# Substitutions in a nanobody against a Bacteroidota Post-SET domain-containing protein

Target, a Post-SET domain-containing protein from Bacteroidota: MEKTLDTINIELKVYAVLSEPDNIWMQGDIEIFINGEKPYNEGDIIDSYILQESLIKNGSYFIFSCSCGIPQCSGWLKGINVTHTTNTITWEDLNHNKIWNFEKSKIEQDLKNINEEVKIFKQYFAGKKIEYVGCGYNL

Starting nanobody, numbered sequentially: QVQLVESGGGLVQAGGSLRLSCAASGINIAGYVMAWYRQDPGKQRALVARIDRRFNPEYDDSVKGRFTISRDNAKNTVHLQMNSLKPEDTAVYYCNAFLSHNSEEYWGQGTQVTVSS

Folding the sequences together gives this model.
């Protein structure tokens, strides 16, 4: 019996940051929903660089982490075990006893769409003389 | 090559202000927890201020209310606004970038802050 596929959505969240008086810039971060729910705690971050690495090779990856940069601070004691097949990716979260199976092309398409959205946001805010900082590596 | 370059240190009278800056190259600081540490002669480096990827600051008790850490991810810089300086604030201040405890950590070369009474 083949594994049942879970639904994953990877989305871009864009928000304004005021770091000093009269210094506003826009930041884009990614969010992940699995079967309509976030698989991480409120305030946790997604390491988009690690996420991209996990799409290439089997391994254990700290895709989710505490905003302080130390995964263990928010309960990520073990990385997500990532296993590839031809058309699917399995994520095993031993911290919360969860296993998910995704269509690989869905993740790839979502990330491609995010990259296109970042280009659009950069152009839009450049016209307003506001810097946009994208999400992840080279974004 | 990753490089963190501090600036803005110097000699200042007690009660004065300094603004430290840290310019990063070779990394995008948006992905890092950024911090300022201080080092007194013969002592280990001690955390002064930290700002996480969600912009939550954390301060050593001795500087709360006087120092403000900020990050400008668009310019790849971090700042430490140091107000109401005391002679006890005299130290070498280091910029730090941290991603994970077993992955990546970078340090600047330091900038001297000297507060005269």
């Amino acid at each position: 019996m083949e594994k049942t596929l879970d639904t994953i959505n990877i989305e871009l969240k864009v928000y304004a940051v005021l770091s000093e008086p009269d210094n506003i810039w826009m930041q884009g971060d990614i969010e992940i929903f699995i079967n309509g729910e976030k698989p991480y705690n409120e305030g946790d971050i997604i390491d988009s660089y690690i996420l991209q690495e996990s799409l290439i090779k089997n391994g254990s990856y700290f895709i989710f982490s505490c905003s302080c940069g130390i995964p263990q601070c928010s309960g990520w004691l073990k990385g997500i075990n990532v296993t590839h097949t031809t058309n699917t990716i399995t994520w095993e979260d031993l911290n919360h006893n969860k296993i998910w199976n995704f269509e690989k092309s869905k993740i790839e398409q979502d990330l491609k769409n995010i990259n296109e959205e970042v280009k659009i946001f950069k152009q839009y805010f450049a016209g307003k003389k506001i810097e946009y900082v994208g999400c992840g590596y080279n974004l | 090559q990753v490089q963190l370059v501090e600036s803005g240190g110097g000699l200042v009278q007690a009660g004065g202000s300094l603004r430290l800056s840290c310019a990063a190259s070779g990394i995008n600081i948006a992905g890092y927890v950024m911090a300022w540490y201080r080092q007194d002669p013969g002592k280990q480096r001690a955390l002064v201020a930290r700002i996480d990827r969600r912009f939550n600051p954390e301060y050593d008790d001795s500087v709360k209310g006087r120092f403000t850490i900020s990050r400008d991810n668009a310019k790849n810089t971090v700042h430490l606004q140091m107000n109401s300086l005391k002679p006890e604030d005299t130290a070498v201040y280091y910029c730090n970038a941290f991603l994970s405890h077993n992955s990546e950590e970078y340090w600047g070369q330091g900038t001297q802050v000297t507060v005269s009474s």

All structures and effects here are predictions, obtained by comparing modelled interfaces, and none was measured.

## V33F+F55Y

V33F+F55Y ranked far worse than the starting design. The nanobody's V33 in CDR1 had rested against target C68, and F55 in CDR2 against target Y15, V17 and W25. Both substitutions added bulk, which may have crowded these contacts, but the mutant could not be placed reliably.

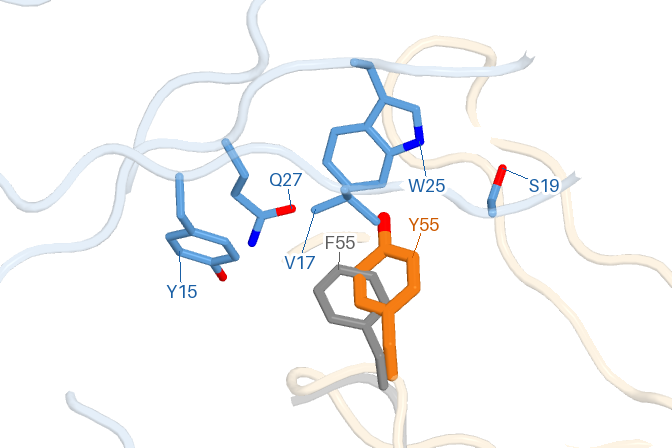
F55Y overlaid on the earlier pose near target Y15, V17 and W25, with the old side chain gray, the new one orange and target residues blue. Throughout, dashed lines are the polar contacts of just the one model drawn; the description keeps to bonds found in a majority of the models.

## D52N+N56H+L99F

Computed binding fell sharply with D52N+N56H+L99F, and the pose became uncertain. In CDR2, D52 had hydrogen-bonded to target S67, which N56 only brushed; L99 in CDR3 had grazed target D47. Asparagine keeps aspartate's shape without its charge, possibly weakening that bond, though either new ring could also have been responsible.

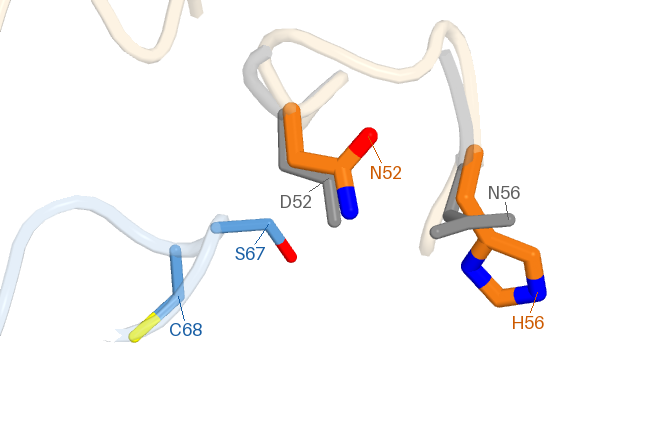
D52N and N56H overlaid on the earlier pose beside target S67 and C68.

## L99N+S100V

L99N+S100V was predicted to be highly damaging. These CDR3 positions had only skimmed target D47 and G69, respectively, so their contacts did not explain the loss or the lack of a dependable pose.

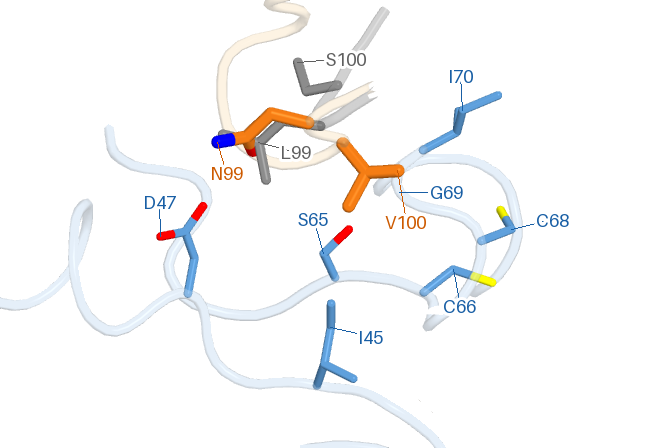
L99N and S100V overlaid on the earlier pose near target D47, G69 and I70.

## D52E+L99D

With D52E+L99D, the modelled interaction became much weaker and its geometry unclear. Glutamate's extra carbon may have spoiled the hydrogen bond to target S67, while aspartate at nanobody position 99 risked repelling target D47.

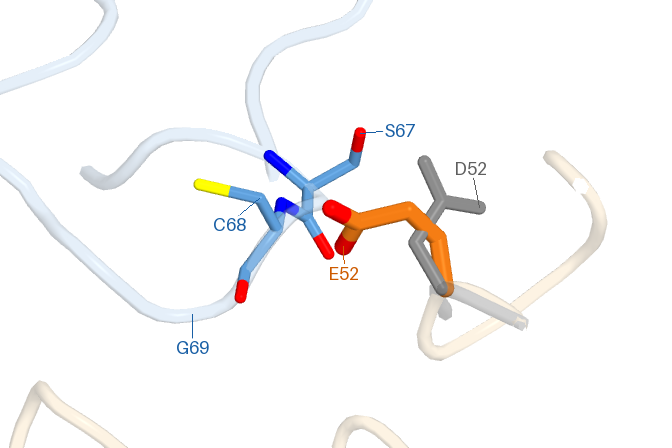
D52E overlaid on the earlier pose beside target S67, C68 and G69.

## R53H+L99R

R53H+L99R ranked worse. R53 in CDR2 had lain against target I45 and formed a hydrogen bond between its backbone and that of target S67. The shorter histidine may have covered I45 less well. Arginine at position 99 might have paired with target D47, but no trustworthy pose emerged to show it.

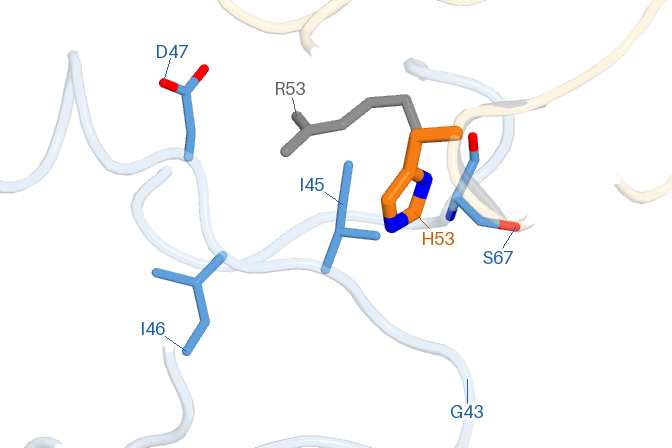
R53H overlaid on the earlier pose near target I45, I46 and S67.

## A30P+D52I+F55Y

A30P+D52I+F55Y was computed to be very unfavorable, with no settled binding mode. A30 in CDR1 had made only glancing contact with target V133, and proline would restrict the loop. Isoleucine could not reproduce D52's side-chain hydrogen bond to target S67, and tyrosine added a hydroxyl where F55 had met target V17 and W25. Any of these could have mattered.

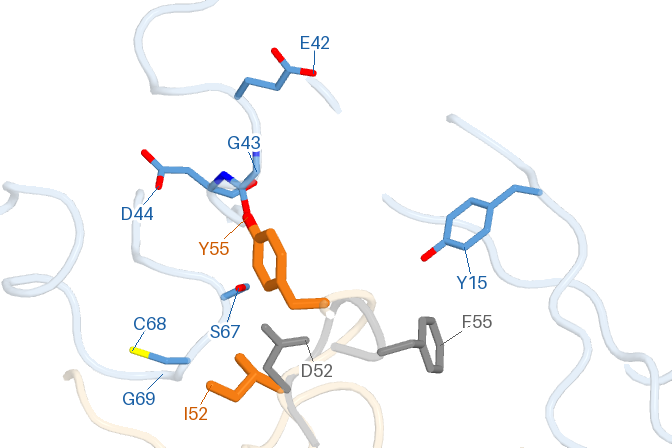
D52I and F55Y overlaid on the earlier pose near target Y15, D44 and S67.

## V33T+R53H+L99F

Computed binding dropped steeply for V33T+R53H+L99F. Threonine brought polarity to V33's contact with target C68, histidine shortened the side chain that had covered target I45, and phenylalanine enlarged the one near target D47. The placement was too doubtful to assign blame.

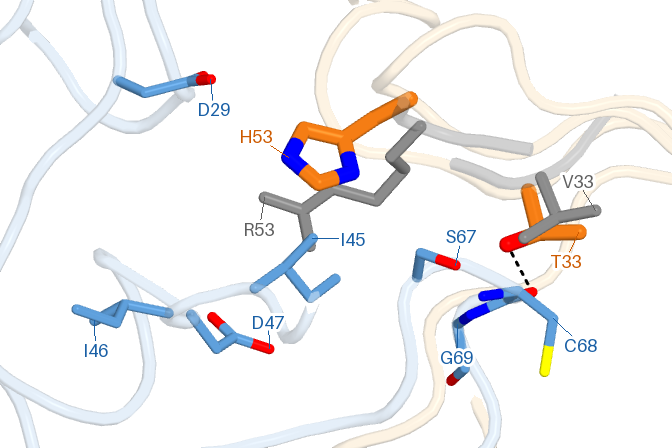
V33T and R53H near target I45, S67 and C68.

## D52S+R53Q

D52S+R53Q ranked far below the starting design, which remained the best design so far. The mutant lacked a reliable pose. Both new side chains could form hydrogen bonds, but they were shorter and uncharged, suggesting that polarity alone was insufficient opposite target S67 and I45.

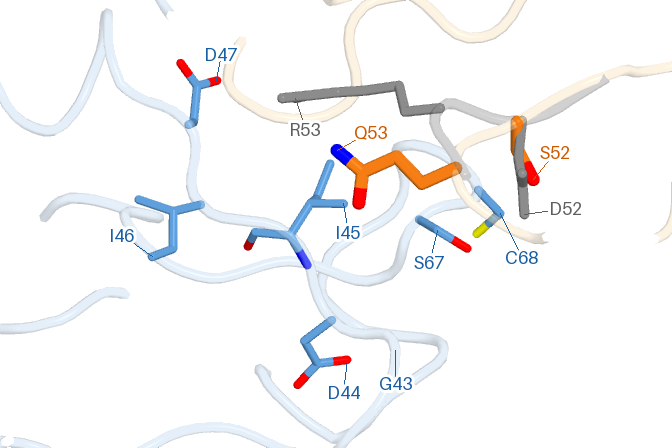
D52S and R53Q overlaid on the earlier pose near target I45 and S67.

## R54K+P57T

The modelled interaction grew stronger with R54K+P57T, and both CDR2 substitutions were carried forward. K54 kept arginine's positive charge and its packing against target I45 and S67, although the hydrogen bond to the backbone of target D44 was absent. Position 57 made no lasting target contact with either residue.

In CDR1, N28 gained a hydrogen bond to the backbone of target G134. A slimmer lysine or a loop freed of proline may have let the nanobody settle differently.

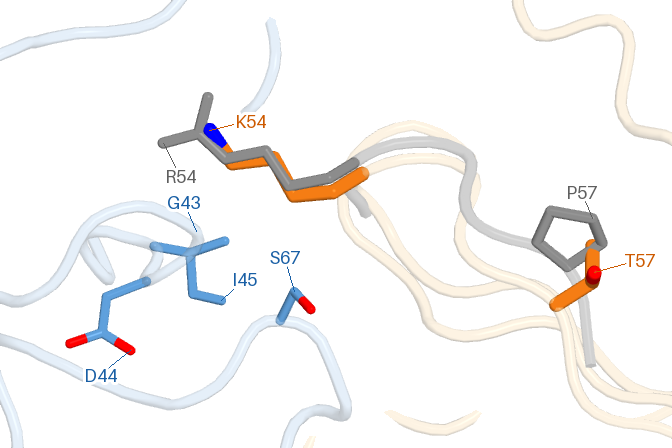
R54K and P57T with target G43, D44, I45 and S67.

## R53I+K54H

Against the new best design so far, R53I+K54H was predicted to be severely damaging and could not be positioned with confidence. R53 and K54 had both leaned on target I45, with R53 now hydrogen-bonded to the backbone of target C135. Shorter replacements may have lacked the necessary reach, and they gave up positive charge near acidic target D29 and D44.

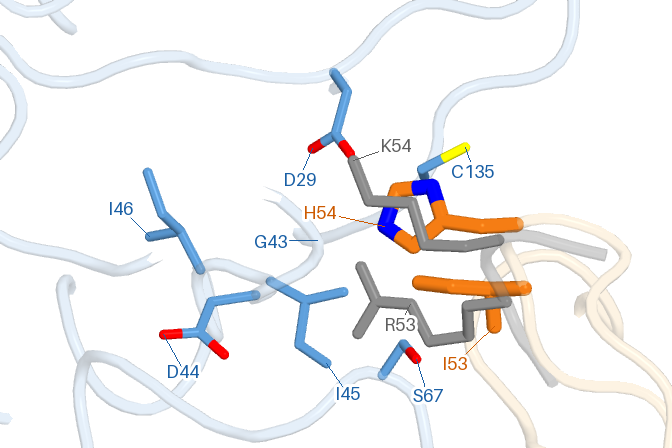
R53I and K54H overlaid on the earlier pose near target D29, D44, I45 and C135.

## N28Y+R53F

N28Y+R53F ranked much worse, leaving the pose in doubt. Aromatic rings replaced nanobody residues that had hydrogen-bonded to the target backbone, N28 at G134 and R53 at C135. Their bulk and altered bonding ability probably suited that stretch poorly.

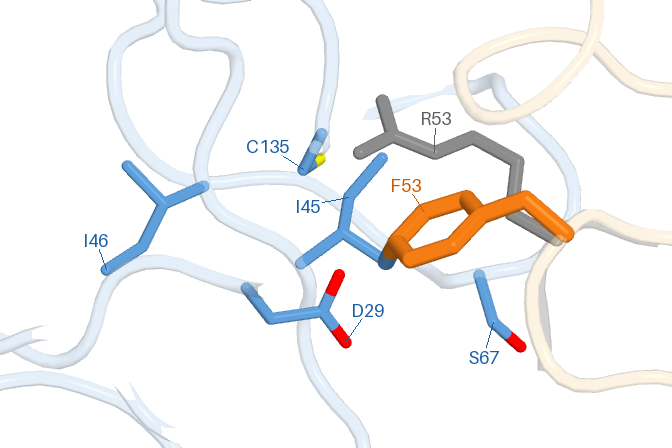
R53F near target D29, I45 and C135.

## V33W+K54S+F55V

The modelled interaction weakened greatly with V33W+K54S+F55V, and no convincing arrangement emerged. Tryptophan may have been too large beside target C68. Conversely, serine and valine offered less surface than K54 had presented to target I45 and S67, or F55 to target V17 and W25.

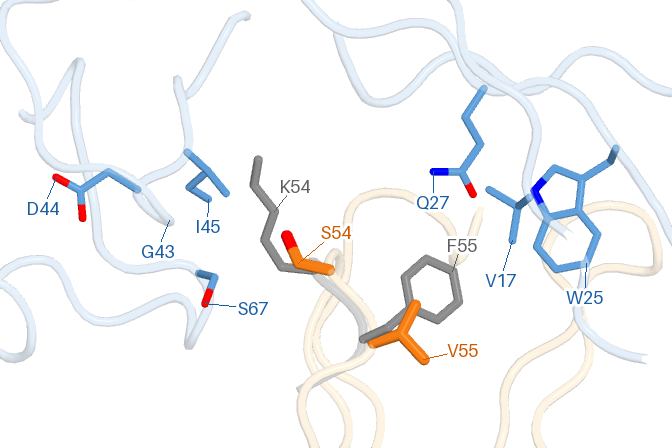
K54S and F55V overlaid on the earlier pose near target V17, W25, I45 and S67.

## F98W+S100R

F98W+S100R was computed to be favorable and became the best design so far. In CDR3, W98 preserved phenylalanine's contacts with target G69 and I70 using a broader ring. S100 had by then been hydrogen-bonded to the backbone of target G69; R100 instead lay along target F62, G69 and P71.

The nanobody's H101 also gained packing and a hydrogen bond with target E53, and K54 reached target G43. Wider surface coverage plausibly helped, though neither substitution was tested alone.

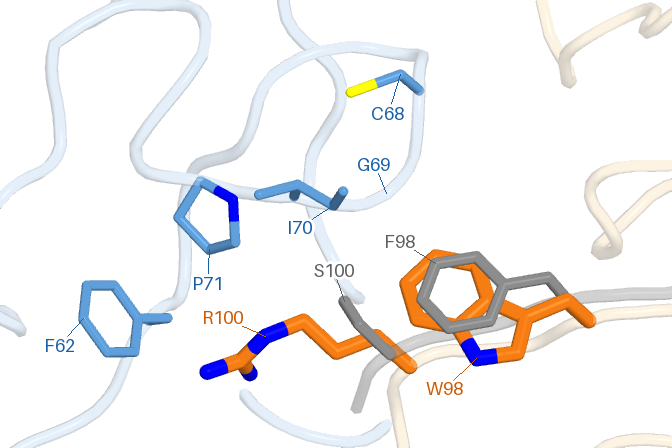
F98W and S100R with target F62, G69, I70 and P71.

## F55Y+R100G

Computed binding went down with F55Y+R100G. Y55 still met target W25 but no longer V17, and G100 merely grazed target G69, losing arginine's contacts with F62 and P71. The nanobody's A30 and R53 both lost contact with target C135, and R53 also lost a salt bridge it had formed with target D29. A new backbone hydrogen bond between H101 and target G69 apparently did not compensate.

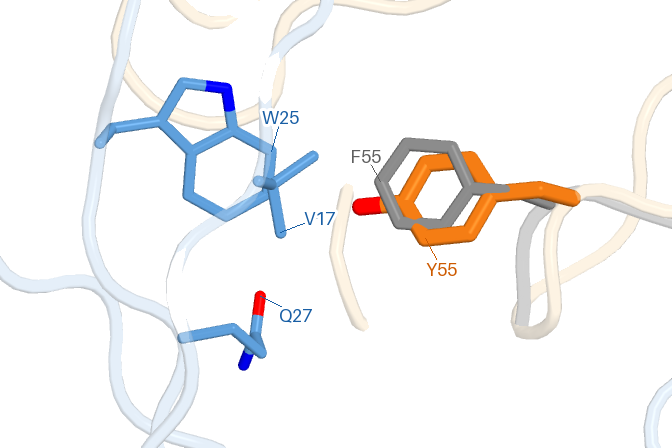
F55Y beside target V17, W25 and Q27.

## A30N+F55I

A30N+F55I was predicted to be strongly unfavorable, and its pose was unreliable. A larger, polar residue replaced A30 against target C135, while a branched side chain replaced F55's flat ring against target V17 and W25. Either could have disturbed the fit.

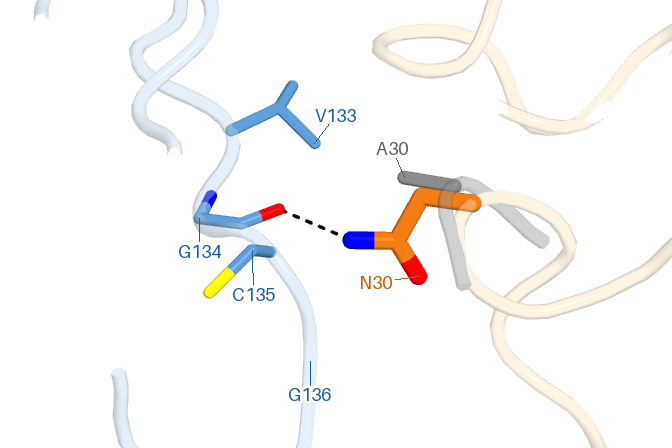
A30N near target V133, G134 and C135.

## A30S+G31R+R100S

A30S+G31R+R100S was predicted to be tolerated, ranking about level with the best design so far, and was not kept. G31 in CDR1 had made no steady contact, whereas R31 formed a salt bridge with target D47 and rested against target Y49. S100 regained its hydrogen bond to the backbone of target G69 in place of arginine's packing.

Losses may have offset these gains. S30 only brushed target G134 instead of packing against C135, N28 lost its bond to target G134, and R53 lost its links to target D29 and C135.

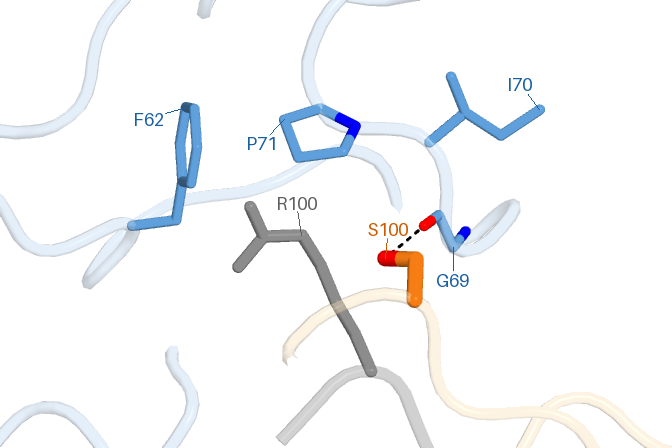
R100S near target F62, G69, I70 and P71.

## G31R+R100S+N102A

G31R+R100S+N102A ranked better than the best design so far and was kept. R31 again paired with target D47 and lay against Y49. S100 formed a backbone-to-backbone hydrogen bond with target G69 and touched I70. In CDR3, A102 lightly met target I50, where asparagine had made no steady contact, and H101 gained contacts with target F62 and D47, including a hydrogen bond to the latter.

The nanobody's A30 and R53 again lost target C135, and R53 lost its salt bridge to target D29. Because the previous mutant shared G31R+R100S, the advantage probably came from adding N102A, retaining A30, or both.

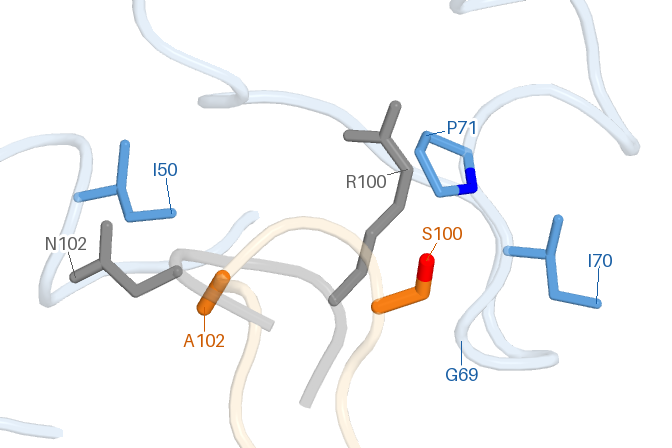
R100S and N102A near target I50, G69, I70 and P71, with the old nanobody overlaid on the new pose.

## The resulting design

The best design overall carried G31R+R54K+P57T+F98W+N102A, with position 100 restored to serine. It ranked far better than the start, and its interface was predicted with confidence.

Final nanobody: QVQLVESGGGLVQAGGSLRLSCAASGINIARYVMAWYRQDPGKQRALVARIDRKFNTEYDDSVKGRFTISRDNAKNTVHLQMNSLKPEDTAVYYCNAWLSHASEEYWGQGTQVTVSS

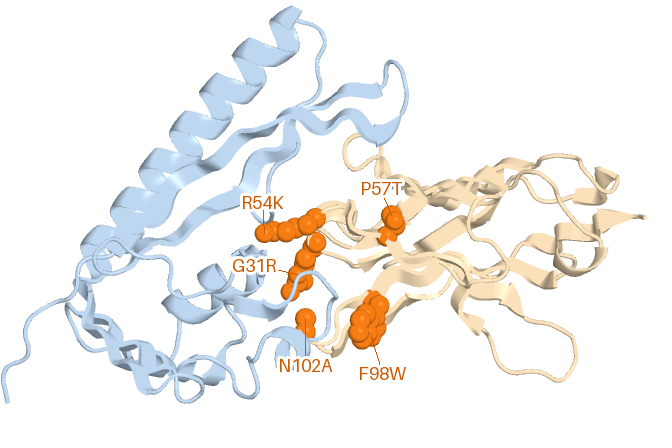
The whole final complex, with the target pale blue, the nanobody pale orange and side chains differing from the start as orange spheres.

## What the predictions favor against this target

The predictions favor a CDR2 with D52 hydrogen-bonding to target S67, long basic side chains at 53 and 54 over target I45, and F55 against target V17 and W25. In CDR1, they favor a compact, nonpolar V33 against target C68 and an arginine at 31 reaching target D47 and Y49.

In CDR3, the preferred design has a large aromatic at 98 against target G69 and I70, H101 hydrogen-bonding to target D47 and S65, and a small residue at 102. Both serine and arginine at 100 appeared in improved designs.

The framework also carries modelled contacts, although it was never varied: R19 and S70 meet target E20, D72 bonds to target N23, N73 bonds to target Q27, and N73 and A74 rest on target W25.

The predictions argue against replacing nanobody V33, D52, R53, F55 or L99, or shortening K54. Every mutant that did so ranked worse, but all carried several substitutions, so the evidence against any single one is indirect.